The target is a bacterial core-binding (CB) domain-containing protein.

Target sequence: MSALLRTKFTNHMTLRGFSPKTKEAYIGTVARLAGYFHKSPDRLSNDQIQAYLLHLINERKLAWSSVNVVFSGLRCFYSNVLKWDKTLFHIPPRSGQKKLPKLLSLEQVHRKLKATAYKKIN

Starting antibody Fv, with VH and VL each numbered sequentially: VH: QVQLKESGPGLVQPSQTLSLTCTVSGFSLTDNGVNWVRQATGRGLEWMGGVTPGGRKHYNSALKSRLTITRDTSKSQVFLKMHSLQSEDTATYYCARDLFDVDTEIFYMDAWGQGTTVTVSS VL: DIQMTQSPASLSASLGETVTIECRASEDIDNDLAWYQQKPGKSPQLLIYNADKLETGVPSRFSGSGSGTQYSLKINSLQSEDVASYFCQHSDYDSTTFGGGTKLELK

All structures and changes in binding described here come from computation, not measurement.

## Candidate 1: VH F107Y

The starting design is the first template, the running best against which a candidate is compared. The swap F107Y alters VH Phe107 in CDR-H3, which rests against target Gly35 and His38. Predicted affinity falls sharply, and no reliable binding pose emerges. Tyrosine adds only a hydroxyl, which suggests that the ring tip has little room or no partner for a polar group.

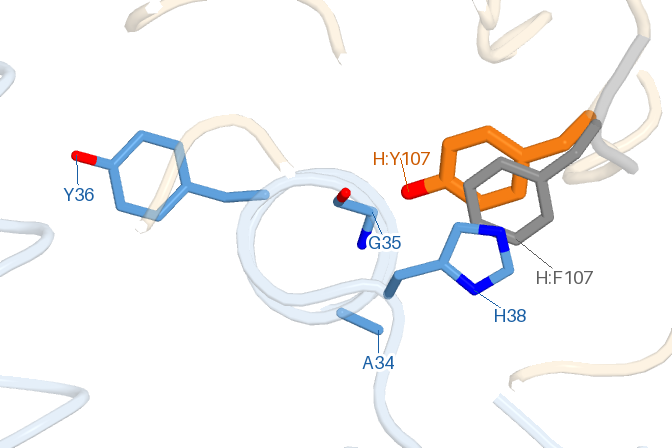
VH F107Y overlaid on the template pose near target Gly35 and His38, with the old side chain gray, the new one orange and target residues blue. Dashes in these pictures mark polar contacts in a single prediction; the discussion ignores those that don't recur across predictions.

## Candidate 2: VH D103W

In CDR-H3, D103W replaces VH Asp103, which only grazes target Arg6. The calculation strongly disfavors the swap and cannot place the antibody with confidence. So marginal a contact does not explain the loss, although a bulky indole might crowd the target or reshape the loop.

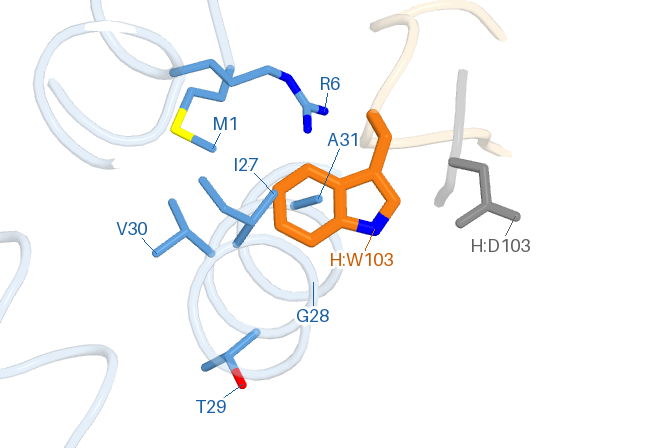
VH D103W overlaid on the template pose, with target Met1, Arg6 and Ile27 through Ala31.

## Candidate 3: VH P53V and VL Y93H

P53V replaces VH Pro53 in CDR-H2, which touches target Tyr36. Y93H replaces VL Tyr93 in CDR-L3, which hydrogen-bonds to the target Met1 backbone, lies against target Ala34, His38, Lys39 and Ser40, and bonds to that histidine through its own backbone. Predicted affinity falls steeply, leaving the pose uncertain. The shorter VL side chain may fail to span this patch, but either swap could be responsible.

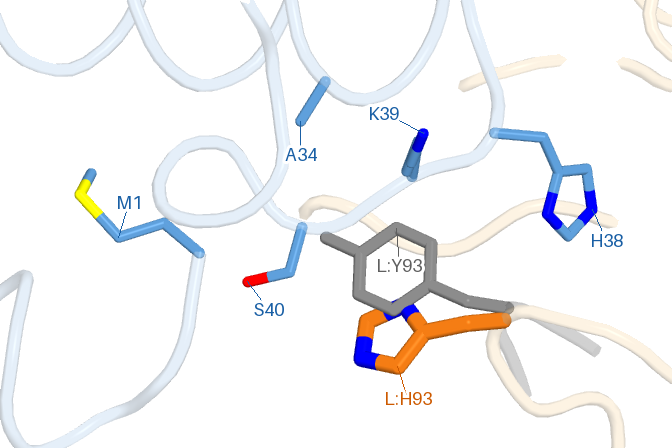
VL Y93H overlaid on the template pose, with target Met1, Ala34, His38, Lys39 and Ser40.

## Candidate 4: VH T52I and F107W

T52I changes VH Thr52 in CDR-H2, which hydrogen-bonds to the target Tyr36 backbone and touches target Phe37 and His38. F107W enlarges the VH ring beside target Gly35 and His38. The pair is heavily disfavored by the calculation, with no dependable pose. Loss of the threonine hydroxyl and crowding by tryptophan are both plausible causes.

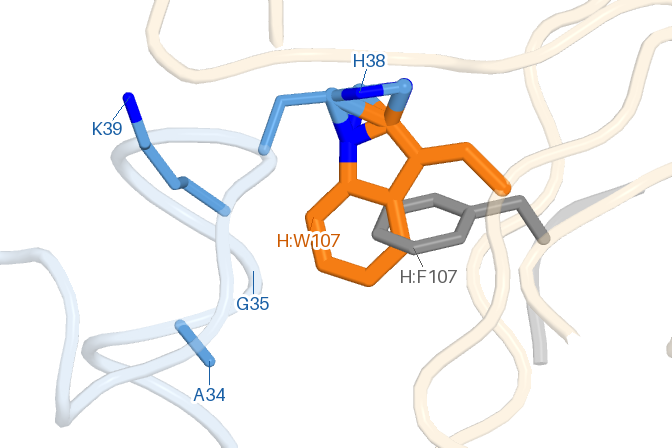
VH F107W beside target Ala34, Gly35, His38 and Lys39.

## Candidate 5: VL Y93V

Y93V alone replaces VL Tyr93, which bridges target Met1, Ala34 and the loop from His38 to Ser40. A large fall in predicted affinity follows, and the complex is no longer well defined. Valine has neither ring nor hydroxyl, so it probably gives up both the broad packing and the hydrogen bond to target Met1.

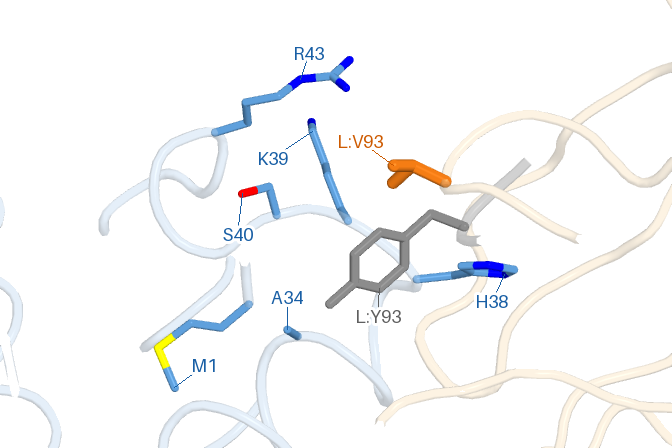
VL Y93V among target Met1, Ala34, His38, Lys39, Ser40 and Arg43.

## Candidate 6: VH R56K

VH Arg56 in CDR-H2 hydrogen-bonds to the backbone of target His38, and R56K substitutes another basic residue. Predicted affinity falls. The lysine loses that bond, touches target Lys39 and sits near the positive charges of target Lys39 and Arg43. Elsewhere, VH Asp98 gains a hydrogen bond to target His38, and VH Val102 leaves target Ala31. Repulsion without the compensating backbone bond is the likely cost.

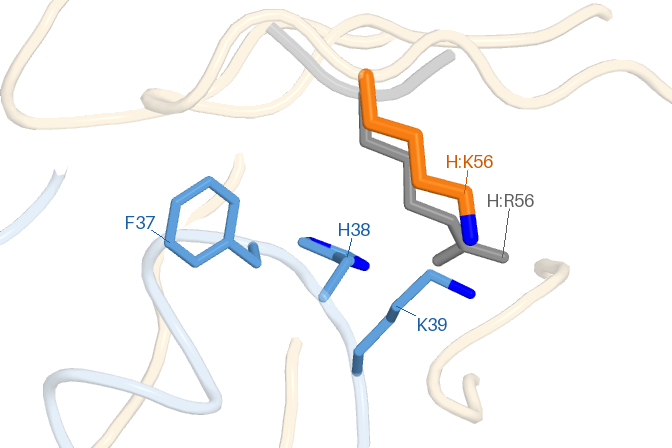
VH R56K next to target Phe37, His38 and Lys39.

## Candidate 7: VH G54A

G54A adds a methyl group to VH Gly54 in CDR-H2, whose backbone hydrogen-bonds to that of target Tyr36. Predicted affinity rises, and this candidate becomes the template. Alanine keeps the bond and adds packing against target Tyr36 and Phe37, probably filling a small gap. VH Asp31 also gains a salt bridge to target Arg60. The changes at VH Asp98 and Val102 seen in candidate 6 recur, so they alone are unlikely to explain the gain.

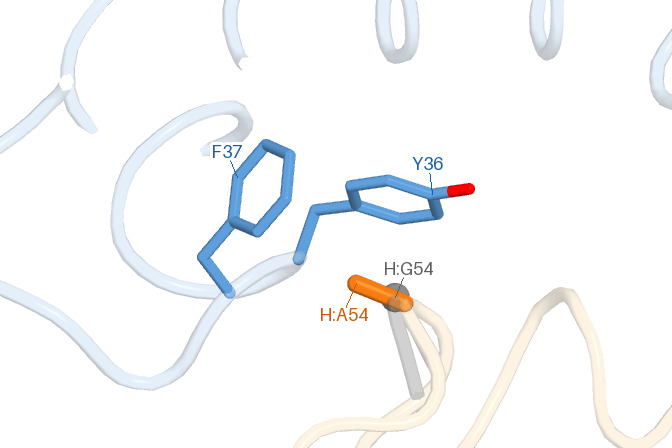
VH G54A beside target Tyr36 and Phe37.

## Candidate 8: VH D98G

D98G removes the side chain of VH Asp98 in CDR-H3, which now hydrogen-bonds to target His38. The swap is strongly disfavored by the calculation, and no trustworthy pose remains. Beyond deleting that bond, glycine may loosen a loop that presents several other contact residues.

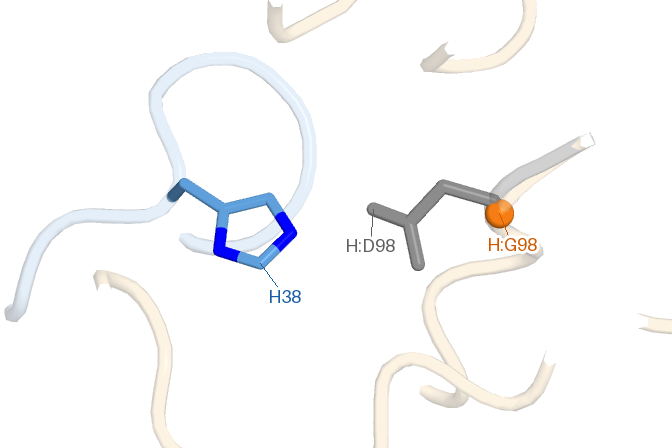
VH D98G overlaid on the template pose near target His38.

## Candidate 9: VH P53L and VL Y93H

P53L replaces the VH proline against target Tyr36, while Y93H replaces the VL tyrosine spanning target Met1, Ala34 and His38 to Ser40. Predicted affinity falls far below the template's, and the antibody has no settled placement. As in candidate 3, separate parts of the interface may be disturbed at once, and this pair cannot apportion the loss.

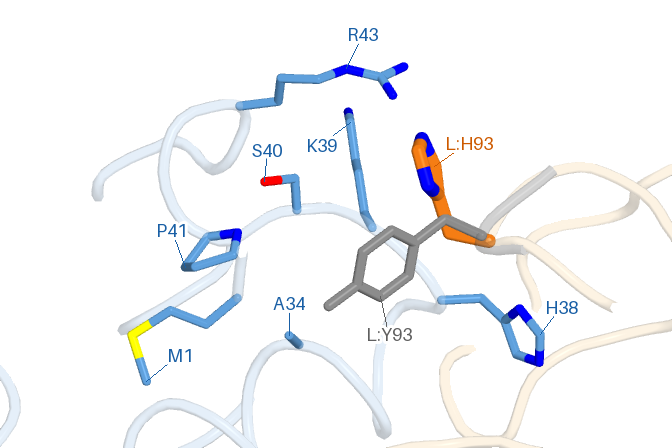
VL Y93H overlaid on the template pose, with target Met1, Ala34 and His38 through Pro41.

## Candidate 10: VH T52N and VL Y93L

T52N alters VH Thr52, which in this template touches target Phe37 and His38. Y93L removes the VL Tyr93 ring beside target His38 and the hydroxyl that can reach target Met1. The calculation disfavors the pair by a wide margin and yields no clear pose. Leucine may share the shortcomings of valine in candidate 5, although the asparagine could also contribute.

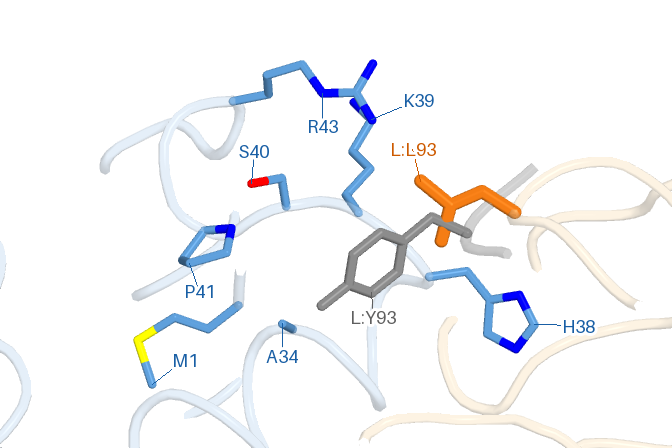
VL Y93L with target Met1, Ala34, His38 through Pro41 and Arg43.

## Candidate 11: VH P53L

P53L now appears alone, replacing VH Pro53 against target Tyr36. Predicted affinity falls greatly. Leucine still touches that tyrosine, but VH Ala54 loses its backbone bond to it, and VH Thr30 parts from target Glu59. New contacts, VH Val102 against target Tyr118 and a salt bridge from VH Asp103 to target Lys114, evidently do not compensate. Proline probably holds CDR-H2 in the shape needed for backbone pairing.

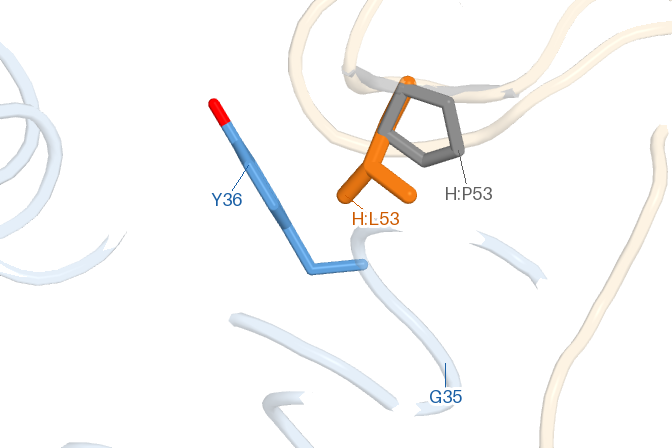
VH P53L near target Gly35 and Tyr36, with the template overlaid on the new pose.

## Candidate 12: VH H58Y

H58Y changes VH His58 in CDR-H2, which lies against target His38. The calculation favors this swap, and it joins the template. Tyrosine retains the packing and adds a hydrogen bond to the same histidine. The pose also shifts, so that VH Asn32 touches target Ala117 and bonds to its backbone, while VH Leu99 meets target Lys119. The larger ring may fit target His38 better, but its local effect cannot be separated from the shift.

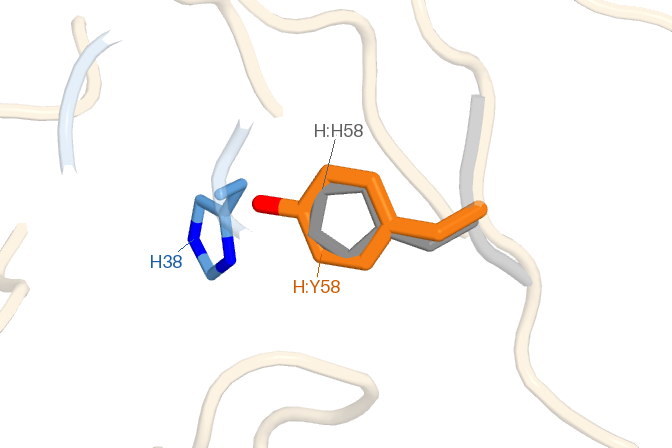
VH H58Y beside target His38, with the earlier binder overlaid on the new pose.

## Candidate 13: VH L99E and F100Y

L99E and F100Y alter neighbors in CDR-H3. VH Leu99 touches target Ala117 and Lys119, while VH Phe100 contacts target Ala31, Gly35 and Tyr118 and pairs backbone to backbone with target Ala117. Predicted affinity rises, and both swaps are carried forward.

VH Tyr100 stays against target Ala31 and Gly35 and adds a hydrogen bond to the Ala31 backbone. VH Glu99 has no stable partner, and the contacts of these positions and VH Asn32 with target Ala117 to Lys119 disappear. Anchoring on the helix may matter more than that C-terminal patch, though neither swap is tested alone.

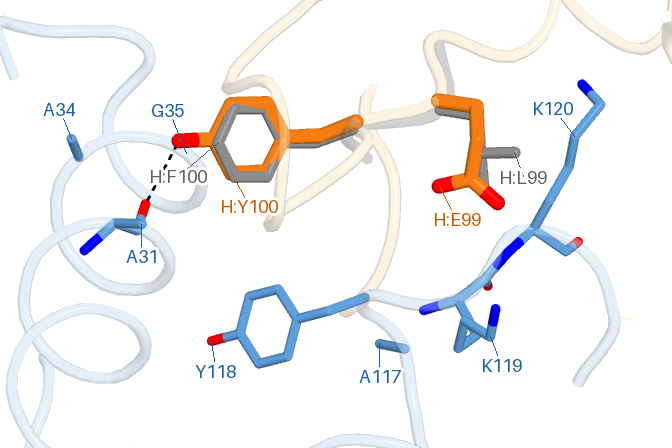
VH L99E and F100Y with target Ala31, Ala34, Gly35 and Ala117 through Lys120.

## Candidate 14: VH T52S and R56N

T52S trims VH Thr52, which touches target Phe37 and His38. R56N replaces VH Arg56, which bonds to the target His38 backbone but lies near positively charged target Arg43. The pair is favored by the calculation and enters the template. VH Ser52 keeps the packing and regains the hydrogen bond to the target Tyr36 backbone, while VH Asn56 bonds to the target Phe37 backbone. Reduced repulsion, a closer backbone fit or both may account for the gain.

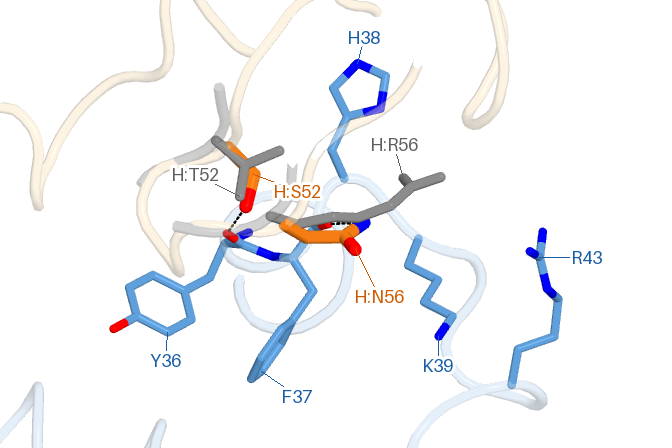
VH T52S and R56N beside target Tyr36 through Lys39 and Arg43.

## Candidate 15: VH A54R and E105L

A54R enlarges VH Ala54, which touches target Tyr36 and Phe37 and bonds to the former's backbone. E105L replaces VH Glu105 in CDR-H3, which forms a salt bridge with target Arg6, bonds to the target Met1 backbone and touches target Met1 and Ala31. Predicted affinity falls sharply.

The pose shifts, and both positions keep some packing but lose their polar bonds. VH Ser52 loses target Tyr36 and Phe37, and VH Thr30 loses target Glu59, although VH Asp98 bonds to target His38 and VL Tyr93 gains packing with target Met1. Arginine may displace CDR-H2, and leucine cannot pair with a charge, but their shares of the loss are unknown.

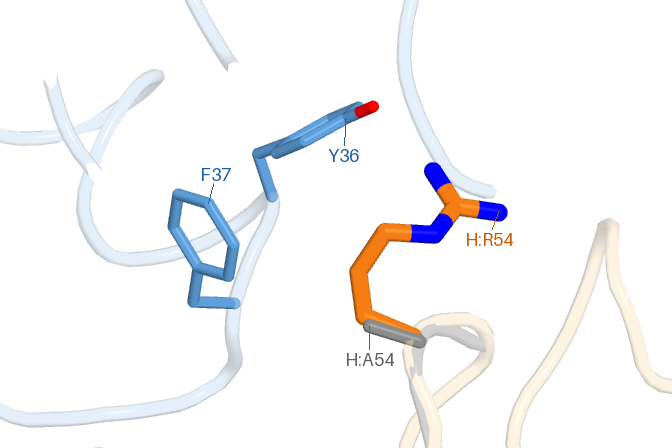
VH A54R near target Tyr36 and Phe37, with the template overlaid on the new pose.

## Candidate 16: VH D31Y

D31Y replaces VH Asp31 in CDR-H1, the salt-bridge partner of target Arg60. Predicted affinity is essentially unchanged, and the template keeps aspartate. Tyrosine lies against target His55 and Arg60, so the new packing appears roughly to offset the lost charge pair.

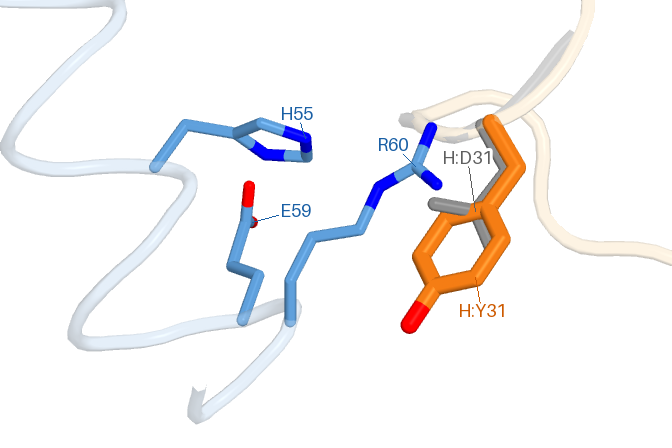
VH D31Y with target His55, Glu59 and Arg60.

## The final design and what the predictions favor

Candidate 14 is the best overall, carrying VH T52S, G54A, R56N, H58Y, L99E and F100Y with VL unchanged. Its predicted affinity is far above that of the starting design, and its interface is modelled with confidence.

Final sequence: VH: QVQLKESGPGLVQPSQTLSLTCTVSGFSLTDNGVNWVRQATGRGLEWMGGVSPAGNKYYNSALKSRLTITRDTSKSQVFLKMHSLQSEDTATYYCARDEYDVDTEIFYMDAWGQGTTVTVSS VL: DIQMTQSPASLSASLGETVTIECRASEDIDNDLAWYQQKPGKSPQLLIYNADKLETGVPSRFSGSGSGTQYSLKINSLQSEDVASYFCQHSDYDSTTFGGGTKLELK

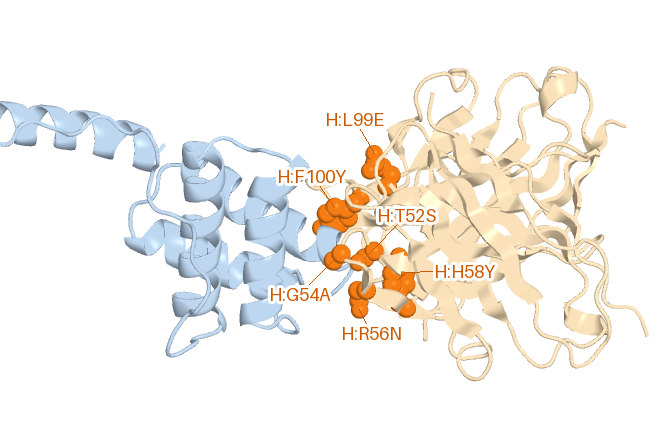
The final complex, with the target pale blue, the binder pale orange and side chains that differ from the start as orange spheres.

The predictions favor a binder centered on the target helix from Ala31 to Phe37 and the loop that follows, with many hydrogen bonds directed at the target backbone. In CDR-H2, this means proline at VH 53, a small alanine at VH 54, and the compact, neutral pair VH Ser52 and Asn56. Aromatic rings cover the helix and target His38, with tyrosine favored at VH 58 and VL 93 and phenylalanine at VH 107. VH Tyr100 also bonds to the helix, though it is favored only as tested, together with VH Glu99.

Acidic residues meet the surrounding arginines: VH Glu105 pairs with target Arg6, VL Asp94 with target Arg43, and VH Asp31 with target Arg60, where tyrosine serves about equally well.

Single swaps argue against leucine at VH 53, lysine at VH 56, glycine at VH 98, tryptophan at VH 103, tyrosine at VH 107 and valine at VL 93. Every paired swap that removes VL Tyr93 is also disfavored by the calculation, as is a bulky arginine at VH 54 combined with a nonpolar leucine at VH 105.